Mutating a nanobody against a heavy-metal-associated domain

The target was a heavy-metal-associated domain family protein from the Chlorobium/Pelodictyon group, possibly a single domain of it: MKQDVRVEGMTCGGCERSVKEALMELEGVLSAEASFLENVVRVDYDPDMISIRAIMSVIVELGFRVVP

The starting binder was a 126-residue nanobody (VHH): QVQLVESGGGLVQAGDSLRLSCAASGRTDSIFVIAWFRQAPGKEREFVAAIFWSLGGEYYADSVRGRFTISKDNAKNTVNLRMNSLKSEDTAIYYCAAKLRRSSLRLRSEEAYDYWGQGTQVTVSS

Predicted structure:
């Protein structure tokens, strides 16, 4: 399942890499890409294994804000 | 300063359902993640499922995908694991664990968790 998550607070490529690496450690996340220029995190995940709310929780715990 | 008490274990037959509960007390406002792990005789302790305390996001091991459901009862500071379609390979001691530290997102690793319960036995006979 593919979904875009609106994310504020990423300011550089290092933020993008941190988000990608953290999400890719979660089993059930098939791919993750972050763009600080577009304020988006794009995930492809298995919704039977991991919820979008768990993905959002990881992003928030890294210090970024998830926007509706 | 977080105490975890598991309950609900027992002996069931293959195909049955069982509900485990993990009651948290103490500094529960400091909890980041609650997880269930299990350990079968002669095997390493393995991750089962986790729930993020504040947002309630769920995370499952592949081996329990579609069969187990983790949930949180905010009013009682209790995390539940509903186990459906139980198999003999689900036989294990089930442990509840709490992660307070927000660094390291290796949620499947035992080392990520700060507090552990005593465990509850689940036995699935065929």
């Amino acid at each position: 399942m593919k979904q875009d998550v609106r994310v504020e607070g990423m300011t550089c490529g290092g933020c993008e890499r941190s988000v990608k690496e953290a999400l890719m450690e979660l089993e059930g996340v098939l791919s993750a890409e972050a763009s600080f220029l577009e304020n988006v995190v794009r995930v492809d995940y298995d919704p039977d294994m991991i919820s979008i709310r768990a993905i959002m929780s990881v992003i928030v715990e890294l210090g970024f804000r998830v926007v509706p | 300063q977080v105490q975890l008490v598991e309950s609900g274990g027992g002996l069931v037959q293959a195909g049955d359902s069982l509900r485990l509960s993990c009651a948290a007390s103490g500094r529960t406002d400091s909890i980041f993640v609650i997880a269930w792990f299990r350990q079968a005789p002669g095997k390493e302790r393995e991750f089962v499922a986790a729930i993020f305390w504040s947002l309630g996001g769920e995370y499952y091991a592949d081996s329990v995908r579609g069969r187990f459901t983790i949930s949180k009862d905010n009013a009682k500071n209790t995390v539940n694991l509903r186990m459906n379609s139980l198999k003999s390979e689900d036989t294990a001691i089930y442990y509840c664990a709490a992660k307070l530290r927000r660094s390291s997102l290796r949620l499947r690793s035992e080392e990520a968790y700060d507090y552990w319960g005593q465990g509850t036995q689940v036995t699935v006979s065929s």

Residues are numbered sequentially along each chain, not by an antibody scheme. All structures and outcomes here are model predictions, untested by experiment.

The site combined helical target residues (A22, E25, R53, A54, M56, S57, V58, E61, L62) with loop residues (L26, E27, D46 and D48 to S51). The binder's CDR2 lay across the middle, with F52 and L55 against the helix and E58 and Y59 at the loops, followed by framework residues Y60 and R65. F32 of CDR1 and R102 of CDR3 met target E61, while L105 and R108 of CDR3 reached target A22, V58 and E27. Each mutant was compared with its parent, the best design up to that point.

1. F32K, in CDR1, scored about level with the parent and was not kept. The phenylalanine had rested against target E61. Lysine might have paired with that acid, but it only grazed it and formed no salt bridge. Binder L105 meanwhile gained contact with target L62.

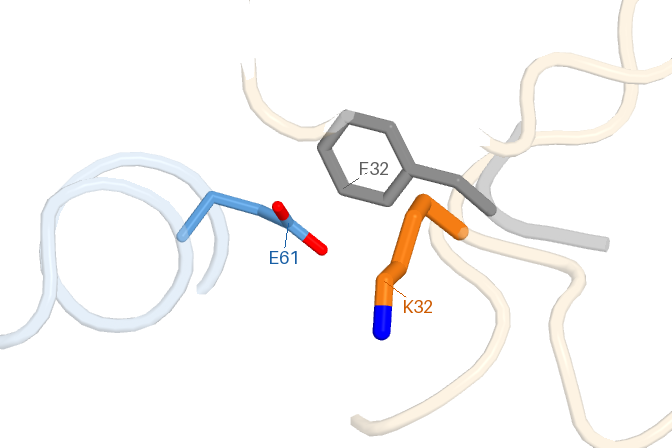
F32K beside target E61, with the old side chain in gray, the new one in orange and target residues in blue. These views use one predicted model apiece and draw its polar contacts as dashes; the description keeps to bonds found in a majority of the models.

2. A112S with D114N, both in CDR3, outperformed the parent in silico and became the new parent. Neither position held a steady target contact before or after. Elsewhere, binder R102 gained a backbone hydrogen bond to target E61 and binder L107 settled against target L26, while binder L105 left target V58. Adding a hydroxyl and removing a charge may have repositioned the loop, but the two effects could not be separated.

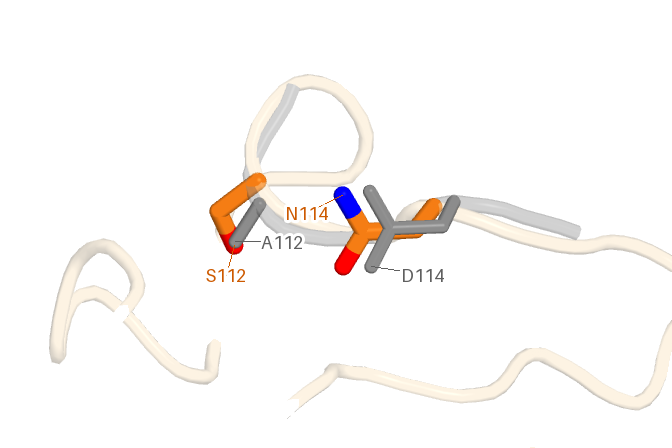
A112S and D114N, with no target residue near enough to be drawn.

3. L107K, in CDR3, was strongly disfavored by the calculation. The leucine had packed against target L26, and the mutant yielded no reliable model of the complex. A charged amine was probably a poor substitute in this nonpolar contact.

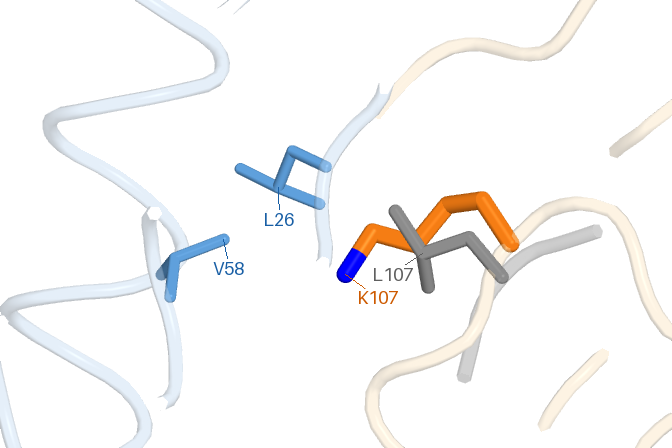
L107K near target L26 and V58.

4. G57W, in CDR2, scored far below the parent. The glycine had lightly touched target S51, R53 and A54, and with tryptophan the binder could not be placed confidently. The backbone likely passed too close to the target here to admit a large ring.

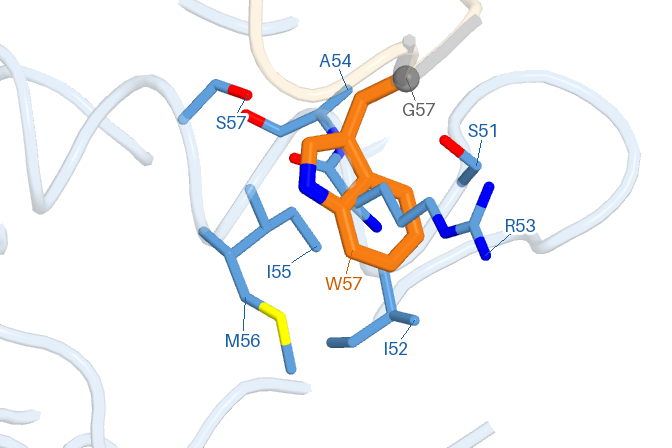
G57W laid onto the parent's pose, with target residues S51 to S57.

5. F32Y in CDR1 with Y59W in CDR2 gave a poorer predicted binder. Binder Y32 stayed against target E61 and exchanged packing on target S57 for a hydrogen bond to its backbone. Binder Y59 had packed on target L26, E27 and I50 and hydrogen-bonded to the E27 backbone, whereas tryptophan retained only I50. Binder L55 also lost target M56. The losses at position 59 were a plausible cause, though neither mutation was tested alone.

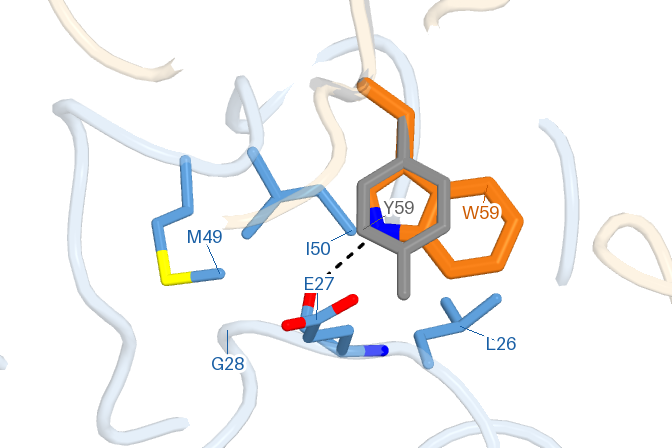
Y59W with target L26, E27, G28, M49 and I50.

6. Y59L, in CDR2, underperformed badly in silico and left no dependable pose. Leucine is hydrophobic, but it lacks the reach and the hydroxyl with which tyrosine spanned target L26, E27 and I50 and bonded to the E27 backbone. Nonpolar character alone was apparently not enough here.

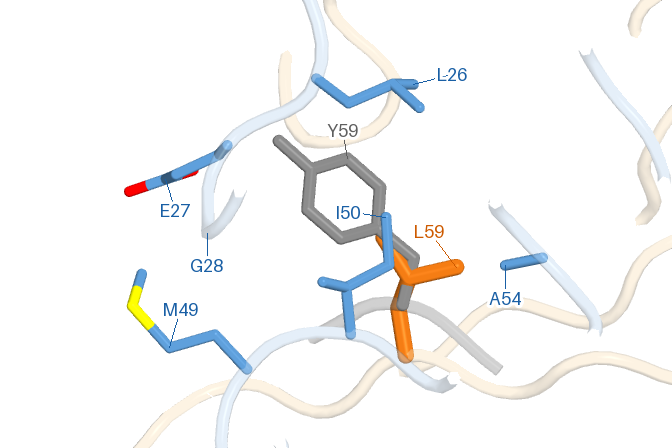
Y59L with target L26, E27, G28, M49, I50 and A54.

7. L55Y, in CDR2, scored below the parent. Tyrosine kept the leucine's contacts with target M56 and S57, extended to R53 and V60, and made a backbone hydrogen bond to R53. The broader footprint did not explain the decline, and it showed that more contact need not mean a better predicted binder.

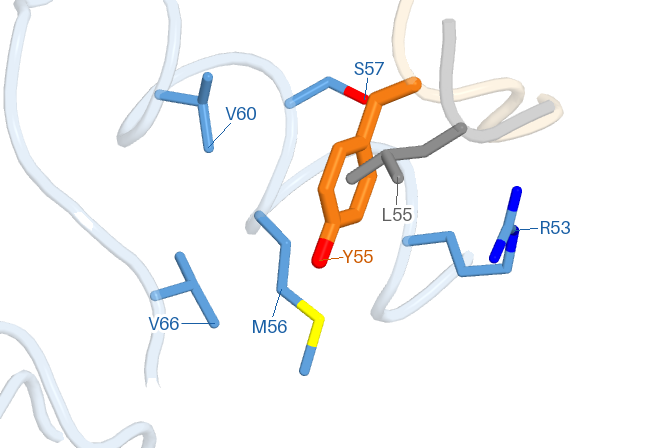
L55Y with target R53, M56, S57, V60 and V66.

8. F52H in CDR2 with L107M in CDR3 was heavily disfavored by the calculation, and the modelled complex became uncertain. Binder F52 had covered target A54, S57 and V58, and binder L107 had touched target L26. A smaller, polar histidine ring might have suited that largely nonpolar helix face poorly, but the methionine could also have contributed.

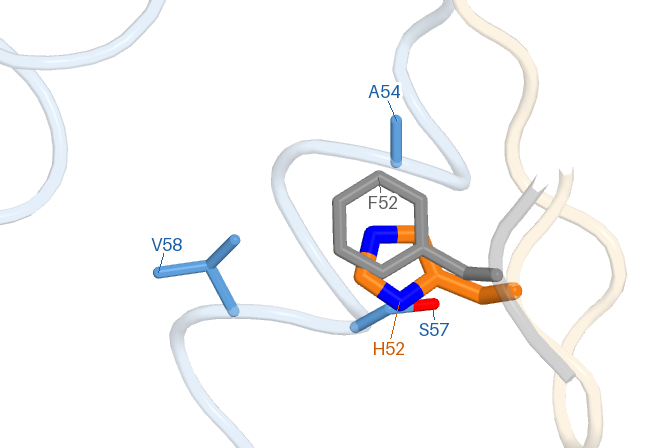
F52H with target A54, S57 and V58.

9. F52P, in CDR2, was a much poorer predicted binder, with no trustworthy pose. Proline removed the ring that had covered target A54, S57 and V58. It also restricts the backbone, so lost packing and a distorted loop were both possible causes.

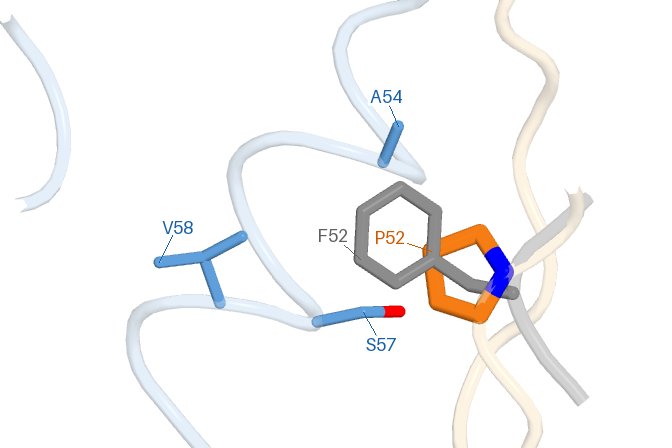
F52P with target A54, S57 and V58.

10. G57S in CDR2 with R101K in CDR3 scored far below the parent, and no confident placement emerged. Binder G57 had only brushed target S51, R53 and A54, and binder R101 had only brushed target E61. Together with G57W, this suggested that position 57 had little room for any side chain, although R101K might have shared the blame.

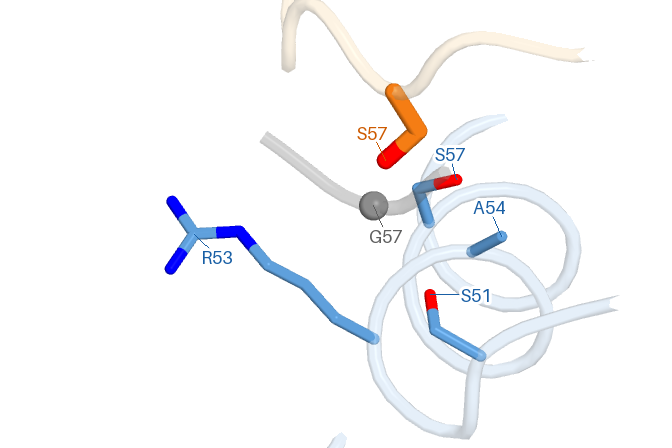
G57S with target S51, R53, A54 and S57.

11. V33A, in CDR1, outperformed the parent by a wide margin in silico and was carried forward. Neither valine nor alanine made steady contact with the target. Binder R108 gained a hydrogen bond to the backbone of target E25, while binder L107 lost target L26. The smaller side chain may have let the neighboring loops settle differently, but these modest shifts did not account for so large a gain.

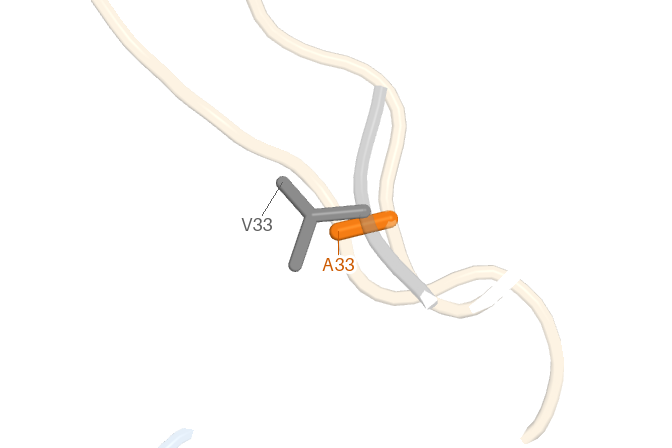
V33A, with no target residue close enough to be drawn.

12. L55E with E58I, both in CDR2, was sharply disfavored by the calculation and gave no reliable pose. The first mutation put a charge where leucine had packed on target M56 and S57. The second put a β-branched, nonpolar residue where the binder had made backbone hydrogen bonds with target S51. Either could have unsettled the loop.

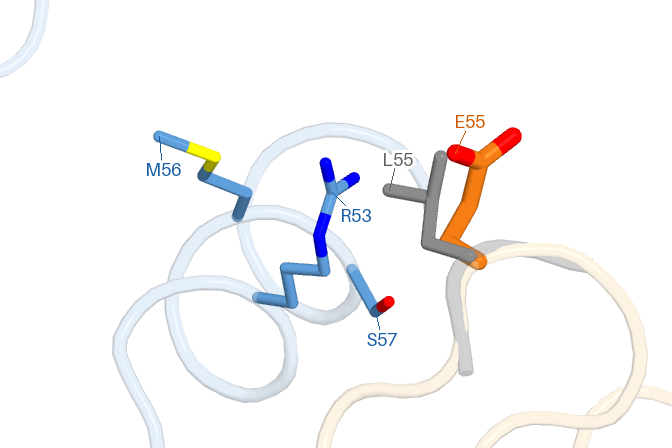
L55E laid onto the parent's pose, with target R53, M56 and S57.

13. K99L, in CDR3, gave a better predicted binder and became the parent. Position 99 had no steady target contact with either side chain, but binder L105 regained its packing on target V58. A nonpolar residue at the base of CDR3 may have supported the loop better than lysine had.

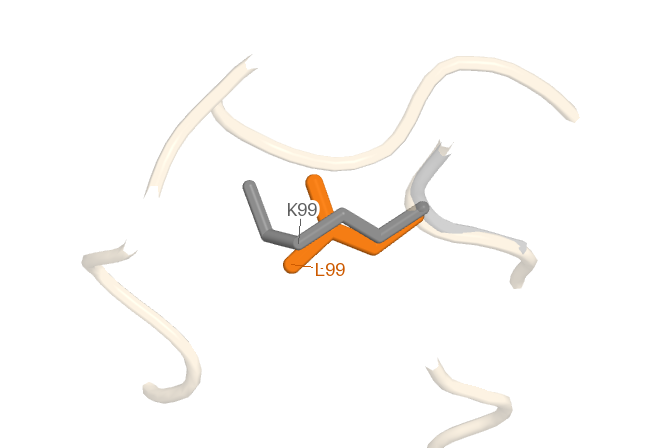
K99L, with no target residue within drawing distance.

14. L55E, this time alone, underperformed in silico. Glutamate hydrogen-bonded to target S57 and made a backbone hydrogen bond to target R53, but the leucine's packing on M56 and S57 was gone. The polar contacts apparently did not make up for it. The milder decline than in mutant 12 suggested that E58I had added harm there, although the parents differed.

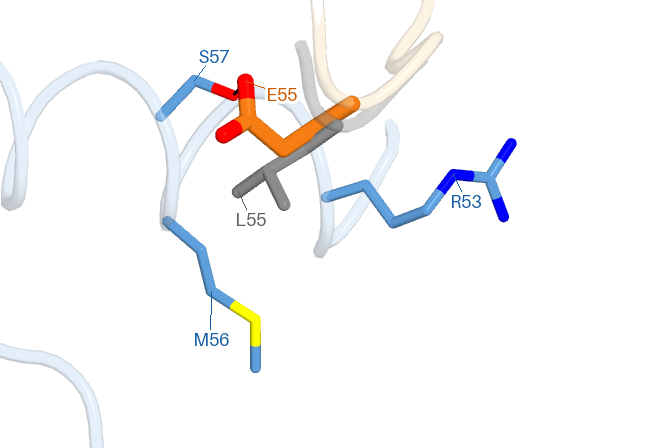
L55E with target R53, M56 and S57.

15. F32Y in CDR1 with F52M in CDR2 scored far below the parent, without a dependable model of the complex. Binder F32 had lain against target S57 and E61, and binder F52 against target A54, S57 and V58. Because Y32 had been compatible with a pose in mutant 5, the flexible methionine replacing a flat ring was the likelier cause, but it was not isolated.

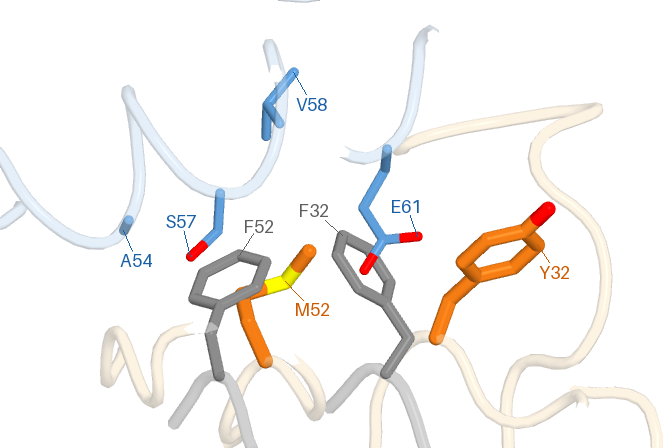
F52M and F32Y with target A54, S57, V58 and E61.

16. F52V, in CDR2, was a far poorer predicted binder and could not be positioned with confidence. Valine is nonpolar but probably too short to cover target A54, S57 and V58. Like the other replacements at this position, it pointed to a need for phenylalanine's broad, nonpolar ring.

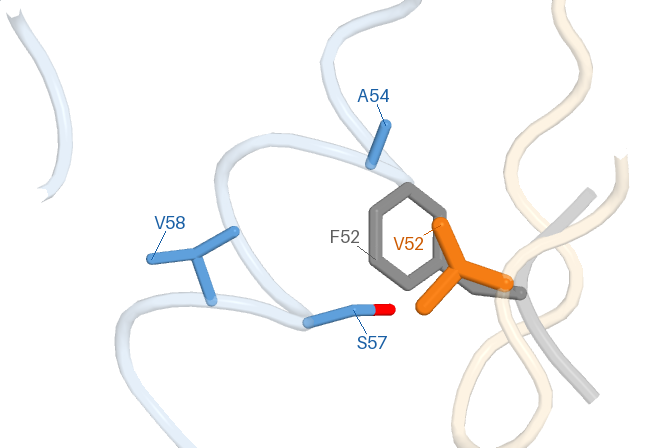
F52V with target A54, S57 and V58.

17. E58D, in CDR2, was neither favored nor disfavored by the calculation, and the parent was retained. Aspartate preserved the backbone hydrogen bonds with target S51 and added a side-chain bond to it, to no clear benefit. The backbone pairing seemed to matter more than the length of the acid.

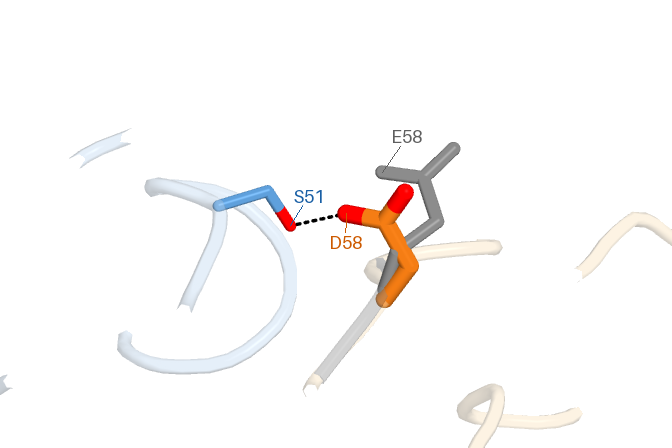
E58D with target S51.

The best design was mutant 13, which carried V33A, K99L, A112S and D114N. It scored far above the starting nanobody and had a confidently predicted interface.

Its sequence was: QVQLVESGGGLVQAGDSLRLSCAASGRTDSIFAIAWFRQAPGKEREFVAAIFWSLGGEYYADSVRGRFTISKDNAKNTVNLRMNSLKSEDTAIYYCAALLRRSSLRLRSEESYNYWGQGTQVTVSS

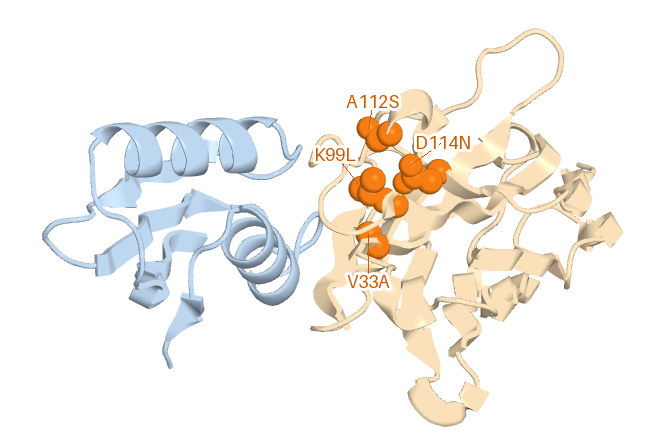
The final complex, with the target in pale blue, the binder in pale orange and the side chains that differ from the start as orange spheres.

Against this target, the predictions favor an intact CDR2. The binder needs phenylalanine at 52 to cover target A54, S57 and V58, leucine at 55 against target M56 and S57, and probably glycine at 57. Tyrosine at 59 suits target L26, I50 and the E27 backbone, and either acid at 58 preserves the pairing with target S51. Around this core, the final model placed binder F32 and R102 at target E61, L105 on target V58, E61 and L62, and Y60 and D62 at target M49. Binder R65 formed salt bridges with target D46 and D48, and R108 with target E27. Of these outer positions only 32 was varied, and it tolerated lysine.

The calculations argue against smaller residues at binder position 52, tyrosine or glutamate at 55, bulk at 57, leucine at 59 and lysine at 107. Every gain came from positions without steady target contact: alanine at 33, leucine at 99, and serine at 112 together with asparagine at 114. The predictions thus favor keeping the central contacts and adjusting the residues that may shape the loops behind them.